# Substitutions in a nanobody against an FeoC domain protein

The surface covered by this nanobody was a largely hydrophobic patch of helices, together with a neighboring loop whose backbone was open to hydrogen bonding. It belonged to an HTH-type transcriptional regulator from Alteromonadales that contains an FeoC domain.

Target sequence: MILKALSDYIQTQQRVEEKDLLKHFRLKQSGLAPMIEILIAHGHIQKTINNRGENLPAQVFYSWKEVKVIPMTAVI

Starting nanobody (VHH, 116 residues): EVQLVESGGGLVQPGRSLTLSCAASGFTSSNSYRGWYRQAPGKQRELVAAIVEPLTYYADSVKGRFTISRDNAKNSIYLQMNSLRPEDTALYYCAAYDLDENDMYWGQGTQVTVSS

Here is the predicted structure of the unmutated complex.
Amino acid sequence: MILKALSDYIQTQQRVEEKDLLKHFRLKQSGLAPMIEILIAHGHIQKTINNRGENLPAQVFYSWKEVKVIPMTAVI
Amino acid sequence: EVQLVESGGGLVQPGRSLTLSCAASGFTSSNSYRGWYRQAPGKQRELVAAIVEPLTYYADSVKGRFTISRDNAKNSIYLQMNSLRPEDTALYYCAAYDLDENDMYWGQGTQVTVSS
């Protein structure tokens, strides 16, 4: 349920910053992290870090990955 | 009060198996997810496996050897650890994230030692 809601939101936004995810879902980073790792490991999203130079905090983004090779329902 | 109680740790020889159990009590919310973490001496705690329905996660170092499962009737999760190696030696923690309280709960840990 929460994992689907998170996945659907990232899919709809196509690209979202981590801080906005935390705010939107009212999550702590510790609660978001395992769900993000699941979505990355299963090929749904990609993590990108935007380094803005010294003394600026890096931005963390998550982008939706399209499944182009094998439809999930057809192979399994 | 949420409580997580791990069991099943111990000393075993390489190549053997262990099953860890974690019983939860005091959970009033069904809006949560569960996982197993481990911490070896001198290392940071790492996520080993998680179950956030309908998907599961396994760290690369344990894929194919470890299996997380759940029994909702007993409010418990399990970690089946096969083909144990000395590098699996660690204190294993059960964890639960309560999405309603937005907080993570930890068990006390159960020691797994893999040695000849």

Every structure and outcome here reflects a computed view of the interface, not a measurement at the bench. Numbering runs sequentially along each chain and follows no antibody scheme. Each design was made from the best one so far, the incumbent, and compared with it.

## Design 1: V52F+M104T

With V52F+M104T in the binder, the complex was predicted to be less stable. Val52 in CDR2 had sat among the target's Leu3, Met35 and Ile38, while Met104 in CDR3 lay against target Ser30. The variant had no reliable modelled position on the target. Phenylalanine may have crowded the hydrophobic cluster, but the two effects could not be separated.

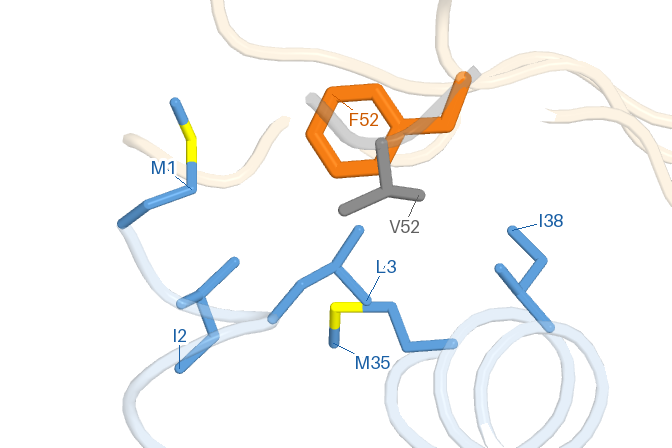
V52F near target Leu3, Met35 and Ile38, with the old side chain gray, the new one orange and target residues blue. In every panel, a dashed line is a polar contact in that particular model; the text follows the consensus of the predictions, so the two can differ.

## Design 2: L55Y+N102L

The L55Y+N102L change seemed to hurt predicted binding. Leu55 in CDR2 had touched target Leu3, Ile38 and His42, and Asn102 in CDR3 had hydrogen-bonded to the backbone of target Arg26 and Lys28. A leucine side chain cannot make such bonds, and tyrosine needs more room than leucine. Either could have mattered, but the new arrangement was too uncertain to tell.

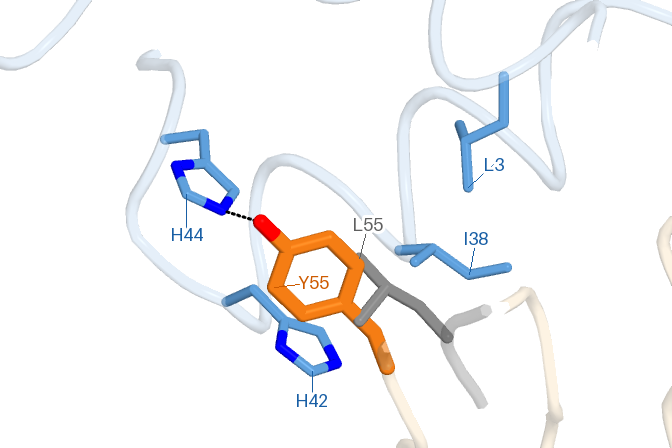
L55Y beside target Leu3, Ile38 and His42.

## Design 3: L55I+N102D

The modelled grip of the L55I+N102D variant loosened, and no dependable structure emerged. Isoleucine moved the branch point of a side chain that had rested against target Ile38. Aspartate kept asparagine's shape but removed its amide donor, plausibly a poor trade beside the backbone carbonyls of the target loop. Neither substitution was tried alone.

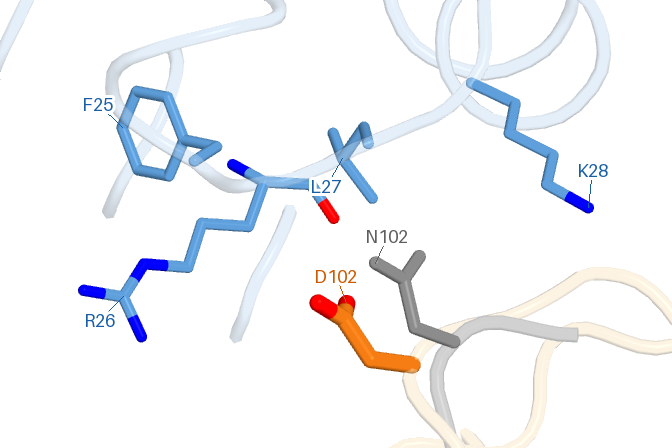
N102D beside target Arg26, Leu27 and Lys28.

## Design 4: Y97F

Introducing Y97F lowered the binder's predicted affinity. Tyr97 in CDR3 had lain against target Leu27 and Gly31 and hydrogen-bonded to the backbone of Lys28. Phenylalanine lacks only the hydroxyl, which suggested that the starting interface relied on that bond, though the new ring could not be placed with confidence.

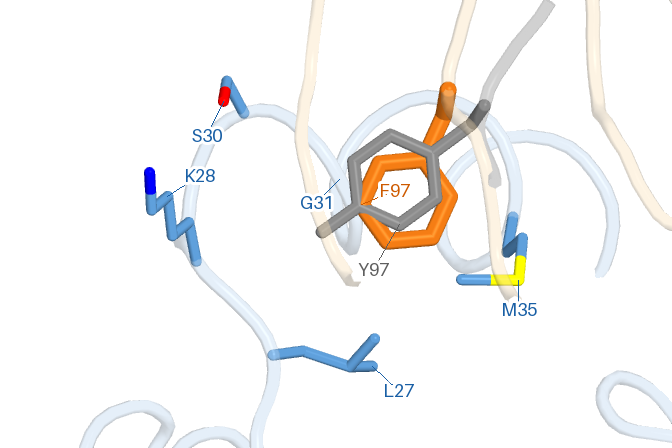
Y97F among target Leu27, Lys28 and Gly31.

## Design 5: Y97P

For Y97P, the computed verdict was weaker binding than the incumbent's. Proline removed both the ring that had covered target Leu27 and Gly31 and the hydroxyl. It also restricts the backbone and may have distorted CDR3, but there was no trustworthy complex in which to check.

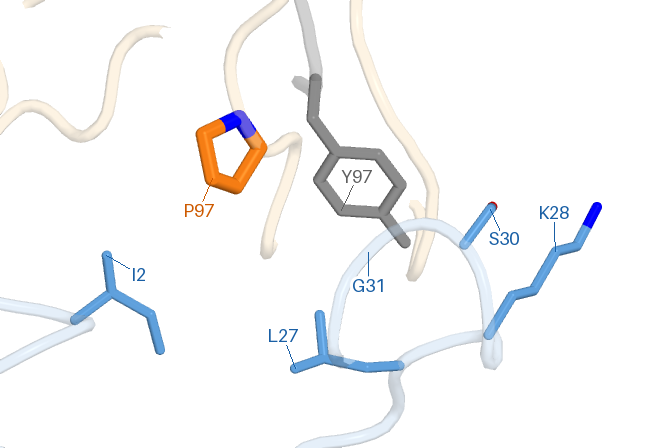
Y97P near target Ile2, Leu27 and Gly31.

## Design 6: Y97T

The binder next received Y97T, and the predicted result was a decline. Its placement on the target was unresolved. Threonine has a hydroxyl, but on a short, branched side chain that probably could not fill the aromatic ring's space beside target Leu27 and Gly31.

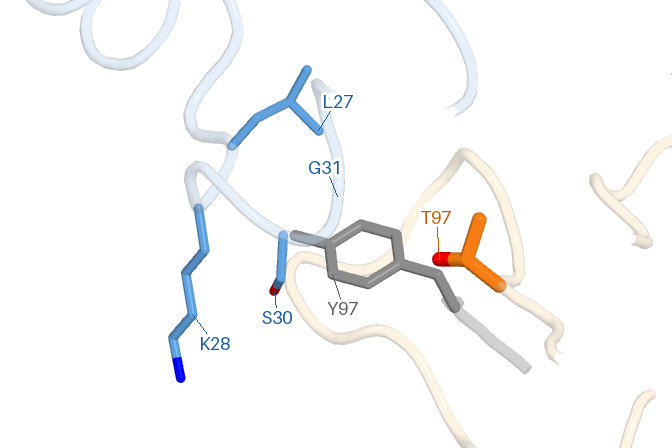
Y97T beside target Leu27, Lys28, Ser30 and Gly31.

## Design 7: Y97F+L99I

Once the binder acquired Y97F+L99I, the complex was expected to be less stable. Leu99 in CDR3 had touched target Ile2, and the variant gave no reliable contacts for comparison. Y97F had already been unfavorable alone, and isoleucine at position 99 did not rescue it in this background.

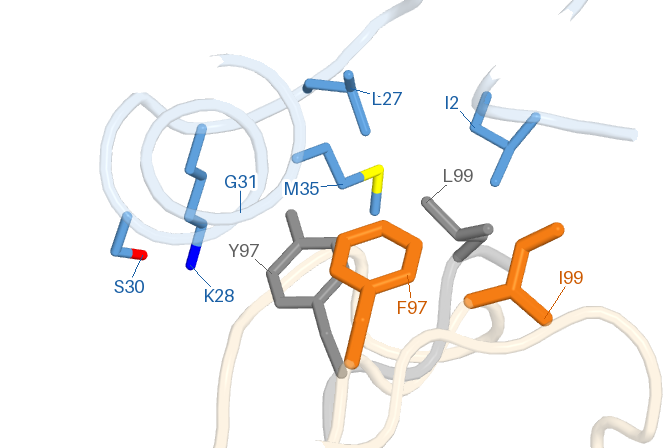
Y97F+L99I near target Ile2, Leu27, Lys28 and Met35.

## Design 8: V52T

The V52T substitution appeared to harm modelled binding. Threonine is about the size of valine but trades a methyl for a hydroxyl. The variant's binding geometry was uncertain, but a reasonable inference was that a polar group was poorly suited to the greasy surroundings of target Leu3, Met35 and Ile38. The starting nanobody remained the incumbent.

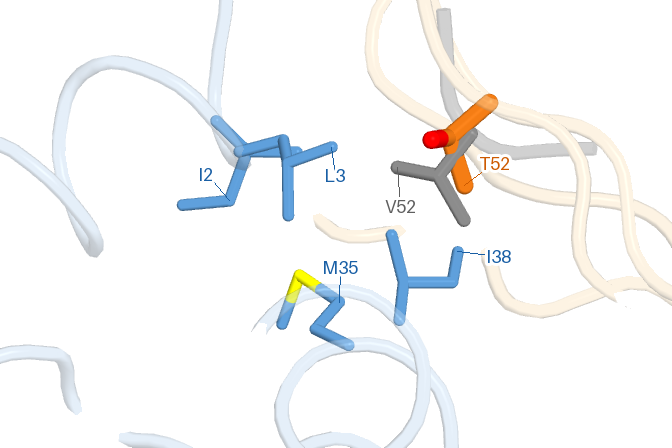
V52T laid onto the earlier design's pose, with target Ile2, Leu3, Met35 and Ile38.

## Design 9: Y33W

The predicted grip of the Y33W variant tightened. Like the tyrosine before it, Trp33 in CDR1 hydrogen-bonded to the backbone of target Gly31 and rested on Gly31, Pro34 and Met35. Elsewhere, binder Tyr97 gained contact with target Ser30, and binder Leu99 with target Met35.

Glycine leaves a flat spot on a helix where a ring can approach closely. The broader indole probably covered it better while still offering a hydrogen bond donor. Y33W was carried forward.

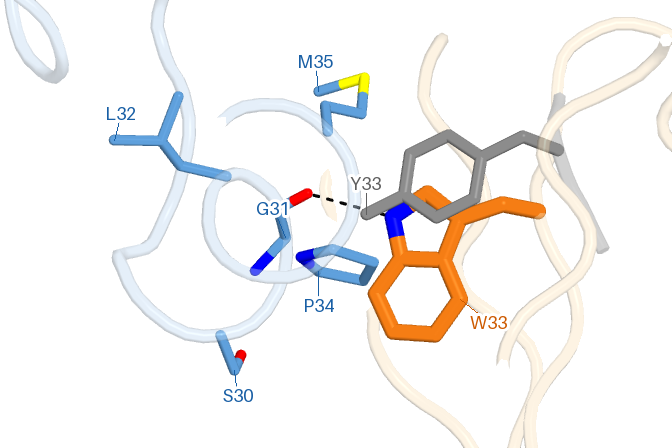
Y33W against target Gly31, Pro34 and Met35.

## Design 10: N102T

Putting N102T into the new incumbent reduced its computed affinity. Binder Asn102 had bonded to the backbone of target Arg26 and leaned on Leu27. Thr102 instead made only a main-chain hydrogen bond to target Lys28, and binder Tyr97 lost contact with target Ser30. Threonine seemingly lacked the amide's reach toward the loop.

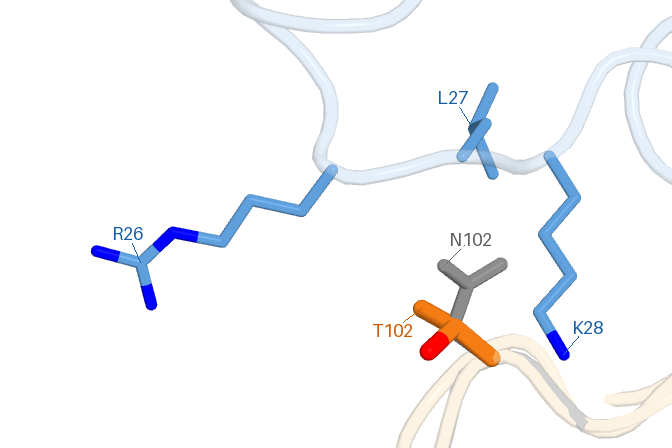
N102T beside target Arg26, Leu27 and Lys28.

## Design 11: Y97S

For Y97S, the prediction was far weaker binding than the incumbent's. Binder Tyr97 had been lying along target Lys28, Ser30 and Gly31 and bonding to the Lys28 backbone. Even with Trp33 present, the serine variant could not be positioned reliably. Together with proline and threonine, this pointed to a need for an aromatic ring here.

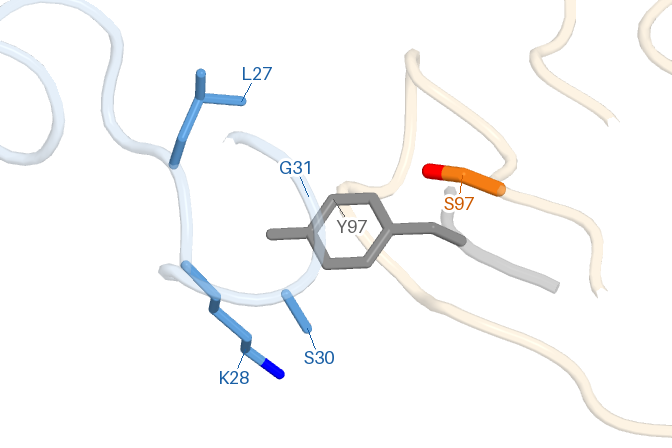
Y97S near target Leu27, Lys28, Ser30 and Gly31.

## Design 12: Y97F+L99V

The binder was given Y97F+L99V, and the predicted outcome was an improvement. Phe97 gave up the hydrogen bond to target Lys28 and the contact with Ser30, and settled against Leu27, Lys28 and Gly31. Val99 kept leucine's contacts with target Ile2 and Met35. Binder Asn102 gained packing against target Lys28, while binder Val52 lost touch with target Met35.

The tyrosine hydroxyl was therefore dispensable in this setting, unlike in design 4. Trp33, Val99 or both may have made the difference. Both substitutions joined the incumbent.

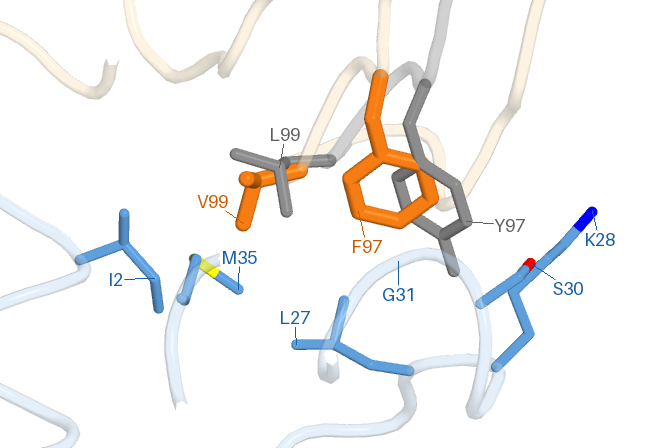
Y97F+L99V with target Ile2, Leu27, Lys28, Gly31 and Met35.

## Design 13: P54D+V99I

With P54D+V99I added, the complex was predicted to be more stable. Position 54 in CDR2 made no lasting target contact as either proline or aspartate, and Ile99 touched target Ile2 and Met35 as valine had. The gains lay elsewhere: binder Val52 reached target Pro34 and Met35, and binder Glu53 formed a hydrogen bond to the backbone of target Ile2.

Removing proline may have let CDR2 settle closer, or isoleucine may have filled its site better. Neither was isolated, and both were kept.

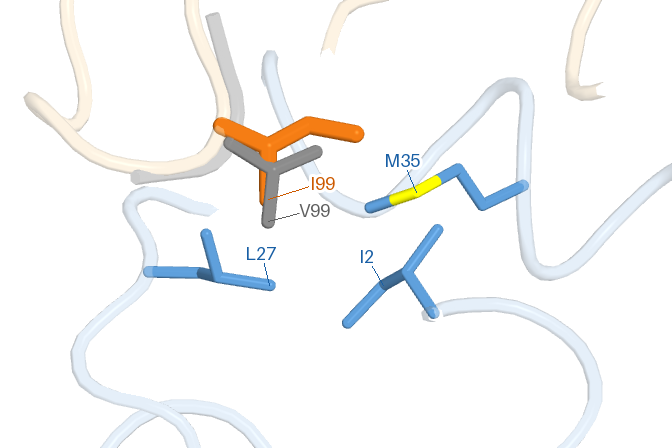
V99I among target Ile2, Leu27 and Met35.

## Design 14: M104R

The M104R change seemed to hurt badly in the prediction. Binder Met104 had rested on target Ser30, which arginine only grazed, and binder Phe97 lost contact with target Lys28. A positive charge near that lysine may have been unfavorable, but the modest contact changes did not fully explain so large a drop.

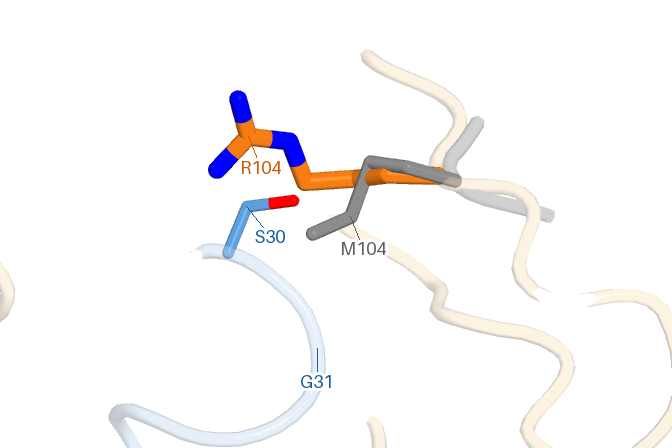
M104R beside target Ser30 and Gly31.

## Design 15: E53H

The E53H variant's computed hold on the target loosened. Glu53 in CDR2 had lain against target Met1 and Leu3 and hydrogen-bonded to the backbone of Ile2 and Leu3. Histidine merely brushed Met1 and Ile2, and binder Val52 lost contact with target Pro34.

Backbone NH groups at the start of a helix lack partners within it and suit a carboxylate well. Glutamate probably capped this helix in a way histidine could not.

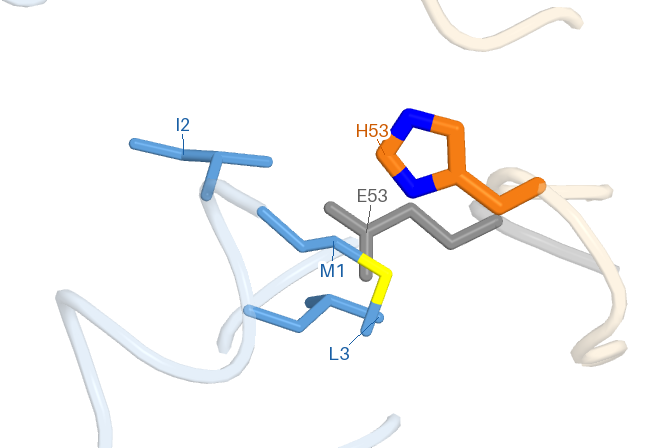
E53H near target Met1, Ile2 and Leu3.

## Design 16: V52F

Introducing V52F alone lowered the expected affinity. Binder Val52 had fitted among target Leu3, Pro34, Met35 and Ile38. Phenylalanine kept Leu3 and Met35 and reached Ile2, but lost Pro34 and Ile38. Binder Thr56 gained a main-chain hydrogen bond to target His42, whereas binder Glu53 lost its bonds to target Ile2 and Leu3 and its packing against Leu3. The bulky ring apparently pushed its neighbor off the end of the helix.

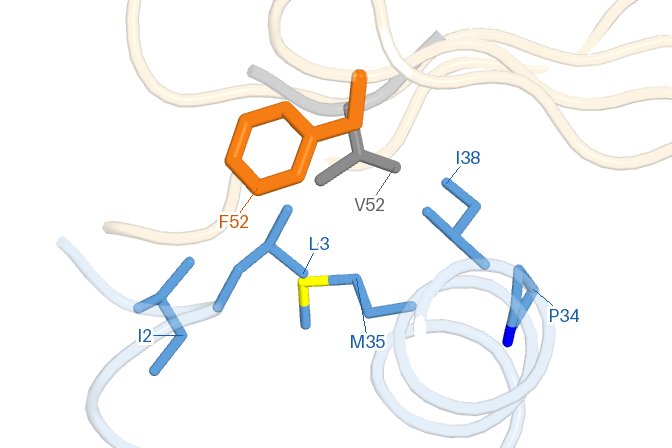
V52F among target Ile2, Leu3, Pro34, Met35 and Ile38.

## Design 17: F97Y+M104E

For F97Y+M104E, modelled binding weakened relative to the incumbent. Binder Tyr97 regained its bond to the backbone of target Lys28 and still touched Gly31, but no longer packed against Leu27 or Lys28. Binder Glu104 replaced methionine's packing on target Ser30 with a hydrogen bond. The new bonds may not have repaid the lost packing and the cost of stripping water from polar groups, though neither substitution could be blamed alone.

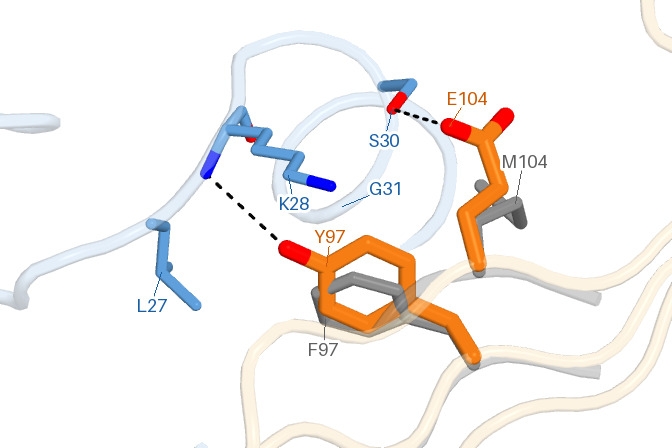
F97Y+M104E beside target Leu27, Lys28, Ser30 and Gly31.

## Y33W+P54D+Y97F+L99I and what the target wants

The best design overall was design 13, which carried Y33W+P54D+Y97F+L99I relative to the start. It was predicted to bind far better than the starting nanobody, with a confidently modelled interface.

Final sequence: EVQLVESGGGLVQPGRSLTLSCAASGFTSSNSWRGWYRQAPGKQRELVAAIVEDLTYYADSVKGRFTISRDNAKNSIYLQMNSLRPEDTALYYCAAFDIDENDMYWGQGTQVTVSS

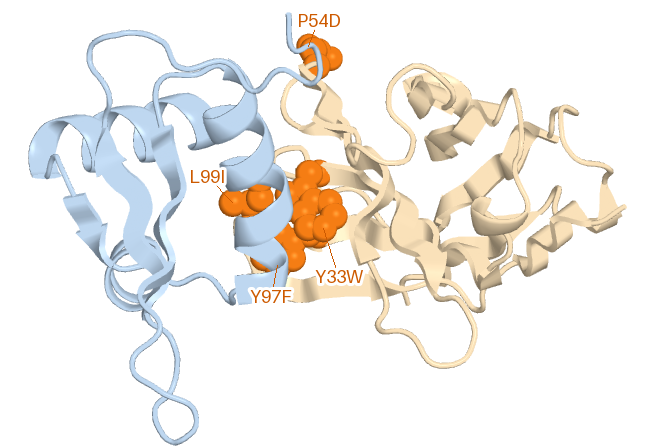
The whole final complex, with the target pale blue, the binder pale orange and the side chains that differ from the start as orange spheres.

The predictions favored aromatic rings around target Gly31: tryptophan at binder position 33, extending over target Pro34 and Met35, and phenylalanine at 97, against target Leu27 and Lys28. Compact aliphatic side chains suited the neighboring hydrophobic patch, with valine at binder position 52 and isoleucine at 99. Binder Leu47, Leu55 and Tyr57 completed the cover of the helix, though none was varied alone.

The favored polar residues were those that met exposed target backbone, namely binder Glu53 at the start of the first helix and binder Asn102 along the loop. At binder position 104, methionine was preferred over arginine, and the paired designs with threonine or glutamate also fared worse.

The predictions argued against small residues or proline at 97, bulk or polarity at 52, and loss of the carboxylate at 53 or the amide at 102. They also depended on context: Y97F+L99I was unfavorable in the starting nanobody yet belonged to the best design, so a conservative substitution can deserve another try after the surrounding interface has changed.